# Fitting a minibinder to a RelE/ParE family toxin

How can a small protein grip a surface where greasy side chains lie among charged ones? It must cover the hydrocarbon while giving any buried polar group a partner to replace lost water. Such a site, built from helices and strands, lies on this type II toxin-antitoxin system RelE/ParE family toxin from an unclassified Rhizobium.

Target: MAEFVVVISDRAKADIAEIVSYLVPRAGRQIAHTYVDEIIDYCLGFSLFPNRGTVVGTKHNMRAVGFNRQATIVFRVGRGQVTILRIFHRGRNIELDEI

Starting binder, 83 residues: EVEELLRALKLPFEFDADGTIVIKKSSPEEVAEALKKLPSEVKLLERYETKRGNTYFDIEFNGKSFLLVVTKSGNAYIFELKQ

Co-folded model of the target and the binder:
């Protein structure tokens, strides 16, 4: 079996929530939902092709891939599971260790 | 809180090895029925179905906004939205 379970971490959920909170007042709920739907669909594709993008951070065995030049998705590939760690939207500071 | 909302909706969930809440598979119809039966502290603000067949529920609970997403395959994700 080549299929992986895709899990969205709590921090990545918060990243999505920030994107939604940014978009709703500016573009409306429908556009915000459509954008989130595109991101979720893209992440679910990692179930079949989890080893895409570029390895980042040697200690954590993490990978990063771009989404439509609008966001960077950081994820970890484990046994049978892909964990989405962060979703950095374009125009935001993309630092893996910044808090 | 997400955990409190999931319990109020009677949506089964578990914690994975990293402590992440993972909602067990359910249908959009089961979620919609749960949302119809709830008391006034849980409010369904909007329901929207995308062209991909995924269903989005805008929910207010305890003064906070949530987005519940149920994919056509039965996966579910819940996001606590910022004000």
């Amino acid at each position: 079996m080549a299929e992986f379970v895709v899990v969205i971490s709590d921090r990545a959920k918060a990243d999505i929530a920030e994107i939604v909170s940014y978009l709703v007042p500016r573009a409306g709920r429908q556009i915000a939902h459509t954008y989130v739907d595109e991101i979720i669909d893209y992440c679910l594709g990692f179930s079949l092709f989890p080893n895409r993008g570029t390895v980042v951070g040697t200690k954590h065995n993490m990978r990063a891939v771009g989404f439509n030049r609008q966001a960077t998705i950081v994820f970890r590939v484990g046994r049978g599971q892909v964990t989405i760690l962060r979703i950095f939207h374009r125009g935001r500071n993309i630092e893996l260790d910044e808090i | 809180e997400v955990e409190e909302l999931l319990r109020a909706l009677k949506l089964p969930f578990e914690f994975d090895a990293d402590g992440t809440i993972v909602i067990k598979k359910s249908s959009p119809e089961e979620v919609a029925e749960a949302l119809k039966k709830l008391p006034s502290e849980v409010k369904l603000l909007e329901r929207y179905e995308t062209k991909r067949g995924n269903t989005y529920f805008d929910i207010e609970f305890n003064g906070k906004s949530f987005l519940l997403v149920v994919t056509k395959s039965g996966n579910a994700y819940i996001f606590e939205l910022k004000q």

All structures and binding outcomes here are computed from modeled complexes rather than measured. Each mutant edits the incumbent, the best binder so far, and is compared with it.

## R52E/Y56T/Y77V

The predicted change in binding for R52E/Y56T/Y77V is a large decrease. No reliable pose emerges. In the incumbent, loop residue R52 forms salt bridges with target D37 and D41, Y56 lies against target H33, V36 and D37, and Y77 covers target I8 and I40. Charge reversal and smaller side chains are both plausible causes.

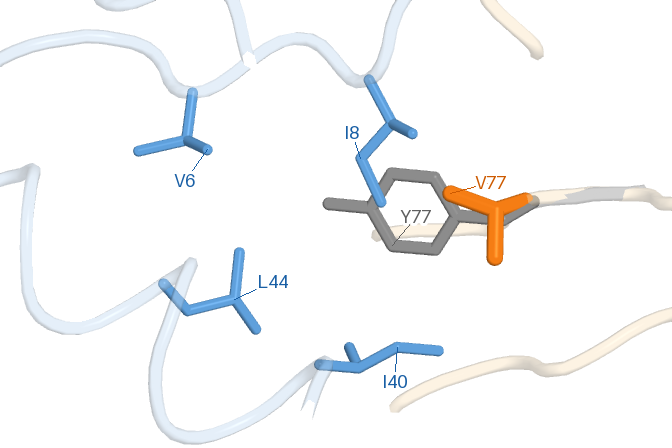
Y77V, laid onto the earlier pose near target I8, I40 and L44, with the old side chain gray, the new orange and target residues blue. Dashes in these pictures mark polar contacts in a single prediction; the discussion ignores those that don't recur across predictions.

## I21V/N54L/D58E

Here I21V/N54L/D58E sharply lowers predicted binding, leaving the placement uncertain. Originally, the I21 backbone hydrogen-bonds to target K13, N54 to target D37, and D58 to target H33. Leucine cannot replace asparagine's bond, though nothing isolates that edit.

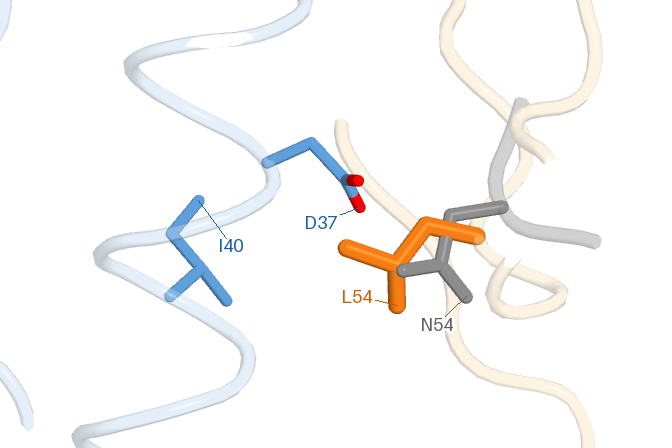
N54L beside target D37 and I40.

## R52T/D58N/F79D

Consider R52T/D58N/F79D, which is expected to worsen binding greatly. The model finds no convincing arrangement. Besides removing R52's charge and altering the partner of target H33, it puts a carboxylate where F79 nestled against target K13, I16 and I40, probably a costly place to bury one.

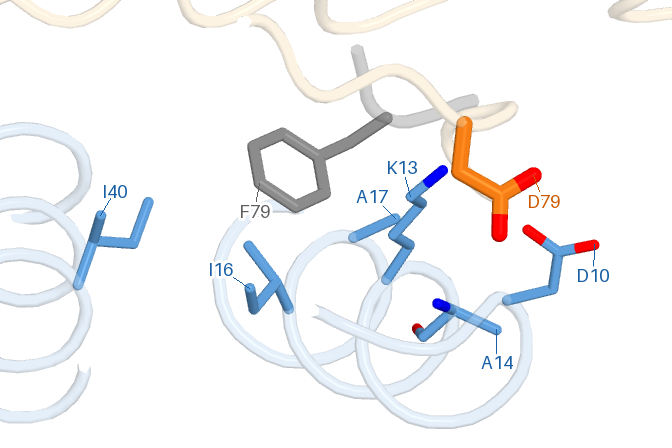
F79D near target K13, I16 and I40.

## G19S/R52I/L81A

For G19S/R52I/L81A, the prediction is a steep decrease in binding, without a dependable pose. G19 had no steady contact, isoleucine cannot form R52's salt bridges, and alanine shortens the side chain covering target A17 and V20. Every mutant replacing R52 has fared badly, but always alongside other edits.

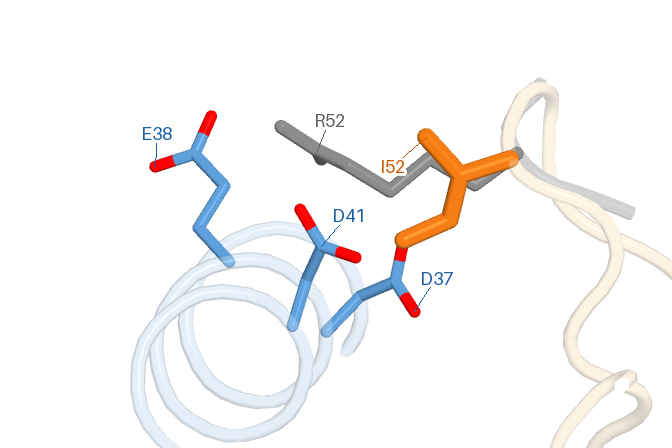
R52I beside target D37, E38 and D41.

## Y56D

Here Y56D keeps predicted binding about steady. The aspartate, on the binder's fourth strand, still touches target H33 but loses tyrosine's other contacts and sits near the like-charged target D37. R52 loses its bridge to D37, while N54 gains a hydrogen bond to target D41, perhaps partial compensation. The contacts do not fully explain this tolerance, and the incumbent stays.

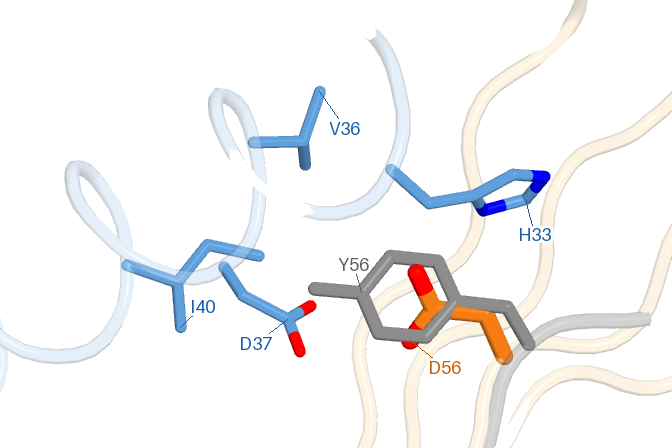
Y56D among target H33, V36, D37 and I40.

## E46K/D58P/K82Q

Consider E46K/D58P/K82Q, which worsens binding in the model. Position 46 stops grazing target R29, position 58 loses its bond to target H33, and position 82 loses its backbone bond to target S21. Binder Y48 and T50 also lose contacts. Proline may distort the strand, and lysine may be repelled by R29.

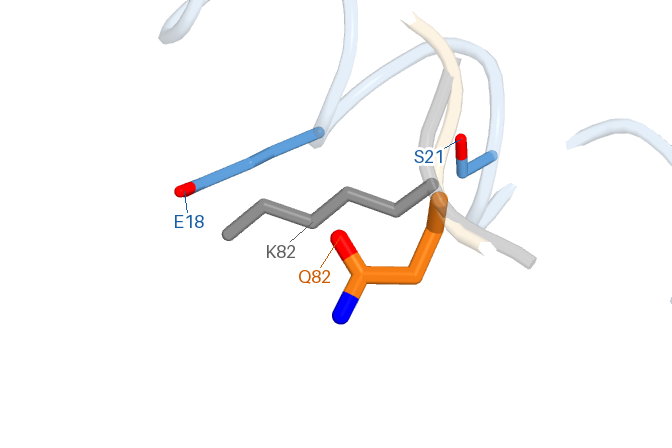
K82Q near target E18 and S21.

## Y77F

The computed effect of Y77F on binding is an increase. The ring, on the sixth strand, keeps its contacts with target I8 and I40 and now reaches target L44. Removing the hydroxyl probably suits these hydrocarbon neighbors, which cannot hydrogen-bond to it. This mutant becomes the incumbent.

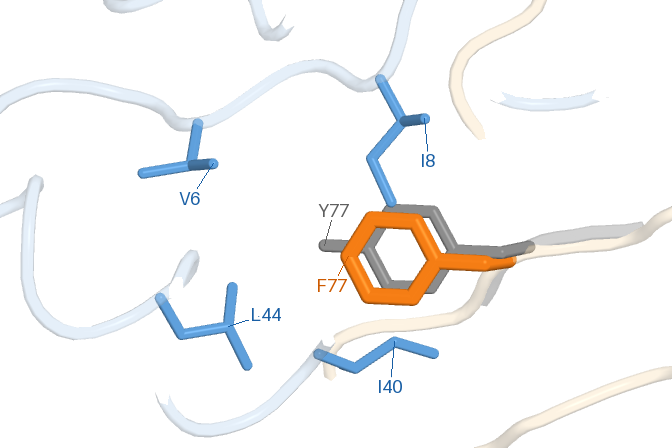
Y77F with target V6, I8, I40 and L44.

## D16I/T20M/D58T

Here D16I/T20M/D58T greatly lowers predicted binding, and no trustworthy pose remains. D16 had bonded to target Q81, T20 had rested on target V7, and D58 had bonded to target H33. Methionine might crowd the target's strand, but the edits cannot be separated.

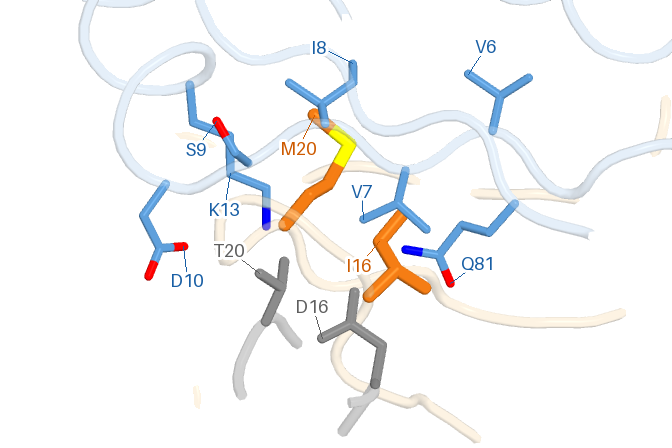
T20M and D16I, laid onto the earlier pose near target V7, S9, D10 and Q81.

## N75K/L81I

Consider N75K/L81I, which leaves modeled binding essentially alone. Lysine leans on target L44, which asparagine only brushed, and isoleucine covers target A17 and V20 as leucine did. Either branched hydrocarbon appears adequate there. Neither edit is kept.

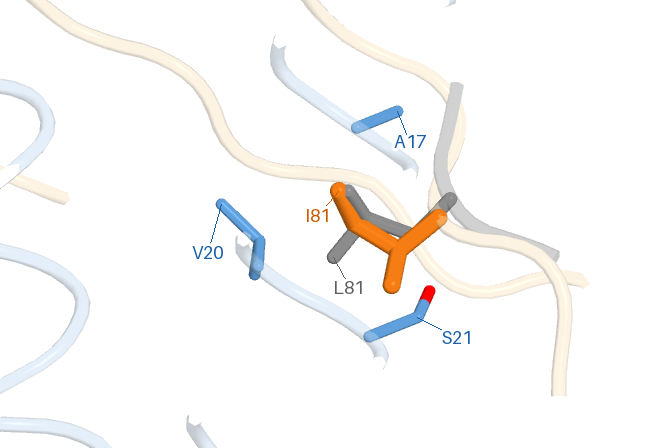
L81I near target A17, V20 and S21.

## T20K/D58S

Predicted binding for T20K/D58S shows a large decrease. Lysine leaves target V7 for a salt bridge with target D10, serine keeps the bond to target H33, and K82 gains a bridge to target E18. However, the binder loses its links from D16 to target Q81, D18 to target R76, and the I21 backbone to target K13. New ion pairs apparently cannot repay disrupting this edge.

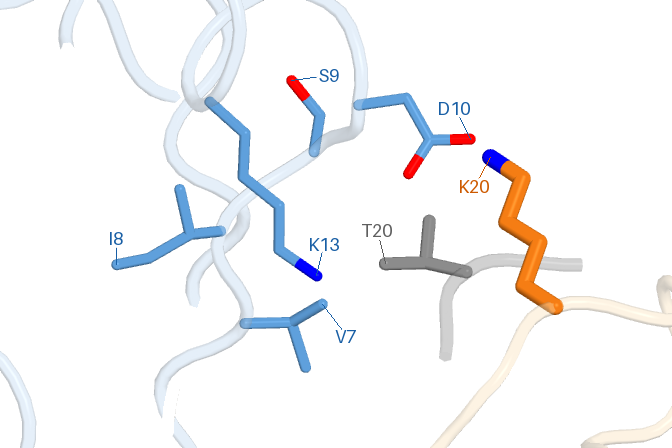
T20K near target V7, D10 and K13.

## Y56K/L67R

Here Y56K/L67R lowers expected binding drastically, with no credible placement. Both original side chains lay against target H33. Since position 56 tolerated aspartate, losing its ring seems an insufficient explanation. Long cations near target H33 and R29 may be the trouble.

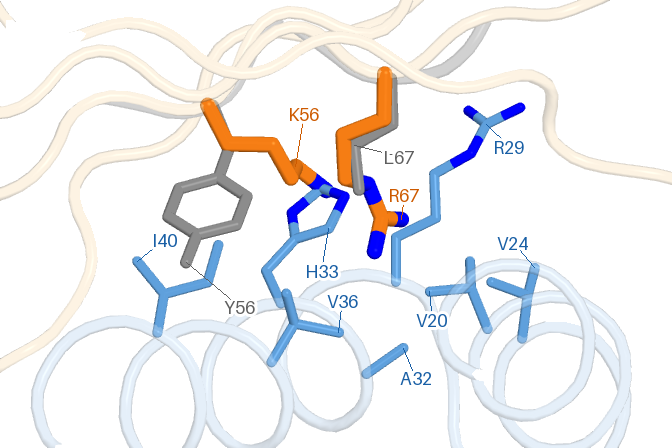
Y56K and L67R, laid onto the earlier pose near target R29, H33 and V36.

## E41I

Consider E41I, which leaves predicted binding much as it was. Neither side chain at this binder loop position steadily touches the target, so little change is unsurprising. The incumbent stands.

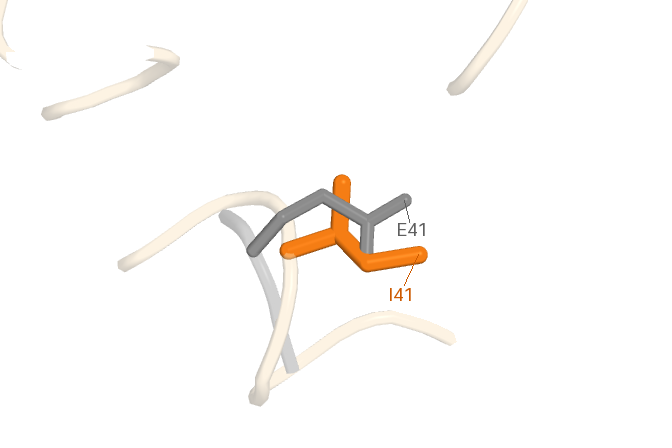
E41I, with no target residue close enough to draw.

## Y56F

The predicted change in binding for Y56F is negligible. The ring still covers target H33, V36 and D37 but loses its hydrogen bonds to D37. N54 also stops packing there, while D58 gains a salt bridge with target R29. The changes may offset each other, and tyrosine stays.

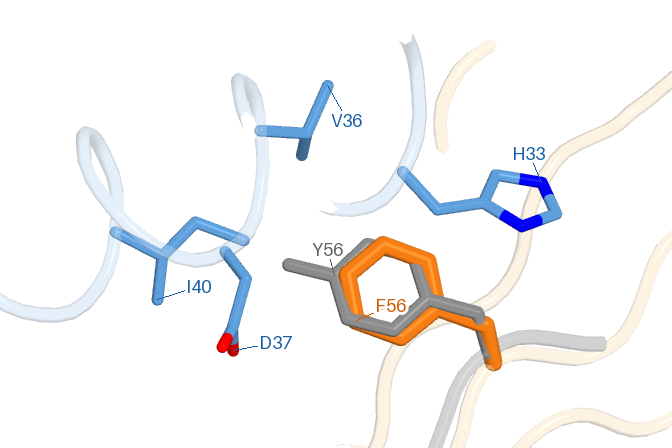
Y56F against target H33, V36 and D37.

## Y48Q/I78V

Here Y48Q/I78V raises predicted binding. On the third strand, glutamine preserves tyrosine's packing against target Q30 and H33, bonds to Q30 through that residue's backbone, and adds a hydrogen bond to H33. E46 settles against target R29, while position 78 still just grazes target K13. A flexible amide plausibly suits this polar stretch, although the credit belongs to the pair. Both edits join the incumbent.

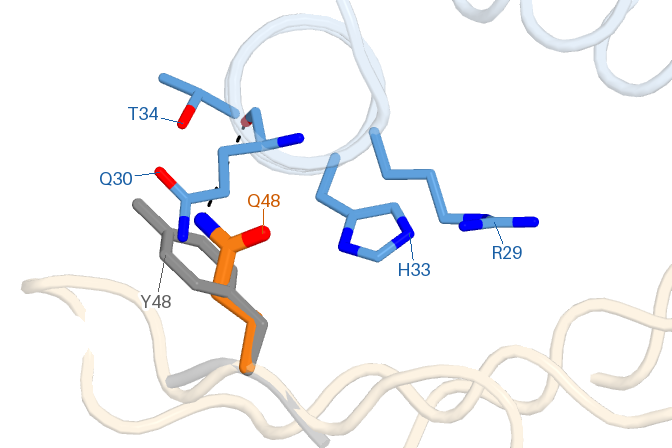
Y48Q near target R29, Q30 and H33.

## L45D/F79Y/E80D

Consider L45D/F79Y/E80D, which is predicted to worsen binding severely. The binder shifts. Positions 45 and 80 lose faint contacts with target R29 and A17, and ring 79 keeps target I16 and I40 but leaves K13. R52's bridge to target D37 disappears, as do contacts from E46 and Q48. An awkwardly buried hydroxyl is one possible cause.

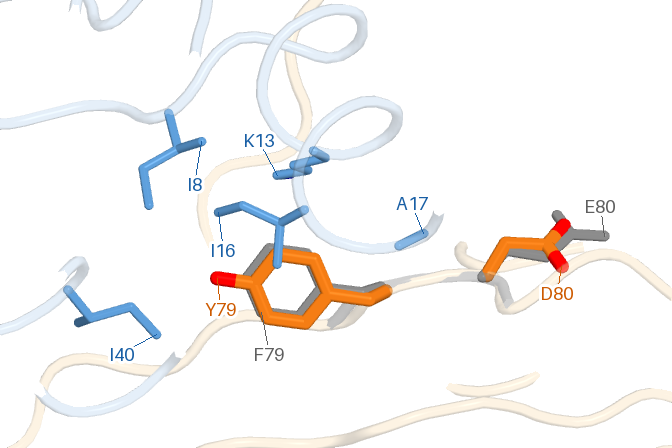
F79Y and E80D near target K13, I16, A17 and I40.

## T20N/D58S/N75E

For T20N/D58S/N75E, the computed change in binding is an increase. Asparagine trades threonine's contact with target V7 for packing on target S9 and a bond to the target D10 backbone. The I21 backbone also bonds to D10, and L67 reaches target V20. S58 still touches target R29 but lacks aspartate's bond to H33, and position 75 remains barely in contact with target L44. Bonds from D16 to target Q81 and Q48 to target Q30 are lost.

D58S also appeared in the much poorer T20K mutant, suggesting that position 20 matters, though N75E clouds the comparison. All three edits are carried forward.

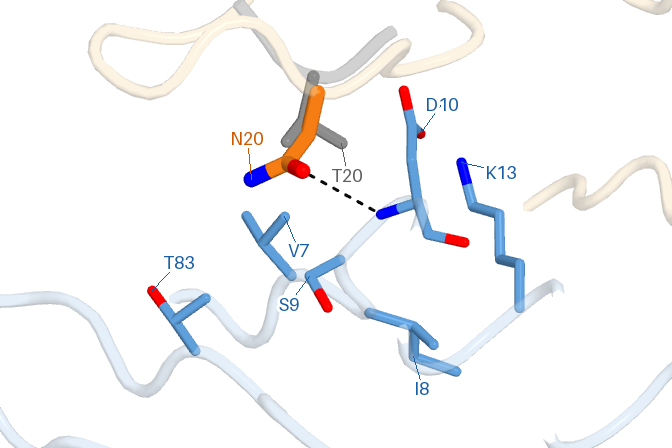
T20N near target V7, S9, D10 and K13.

## Y56F with N20/S58/E75

Here Y56F again keeps predicted binding roughly steady. The ring's packing survives, while its hydrogen bonds to target D37 vanish. R52 gains packing on D37, and Q48, N54 and S58 lose some of theirs. The hydroxyl looks dispensable in both backgrounds, but the incumbent is unchanged.

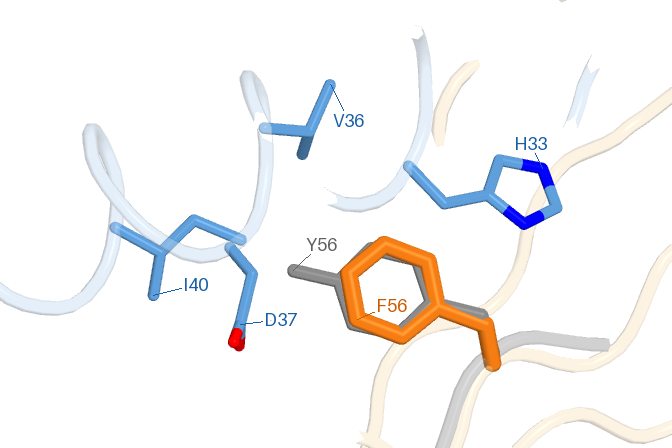
Y56F with target H33, V36, D37 and I40.

## What this target wants from a binder

The best design carries T20N/Y48Q/D58S/N75E/Y77F/I78V. It is predicted to bind far better than the start, with a confidently modeled interface.

Final binder: EVEELLRALKLPFEFDADGNIVIKKSSPEEVAEALKKLPSEVKLLERQETKRGNTYFSIEFNGKSFLLVVTKSGEAFVFELKQ

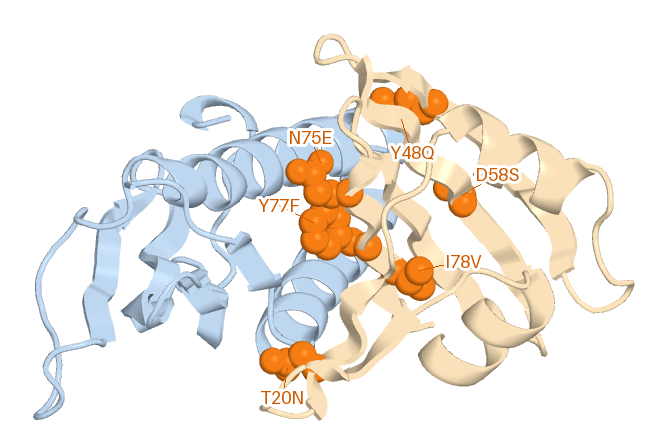
The final complex, with the target pale blue, the binder pale orange and the changed side chains as orange spheres.

The predictions favor a hydrophobic center: phenylalanines at binder positions 77 and 79 over target I8, I16 and I40, with aliphatic side chains at 67, 69 and 81 covering target V20, I40 and A17. Y77F is the only gain traced to a single edit.

Around that center, they favor matched polar groups. Binder R52 pairs with target D37 and D41, supported by T50 and N54 at D37. Binder D18, E46 and K82 pair with target R76, R29 and E18, respectively. Amides at 20 and 48 serve the target's D10 backbone and H33, while the I21 backbone bonds to target D10 and K13. Position 56 accepts tyrosine, phenylalanine or, in the starting background, aspartate.

The predictions argue against replacing R52, adding polarity at 79, long side chains at 20, proline at 58, and paired cations at 56 and 67. Each warning comes from combined edits, so none is established individually.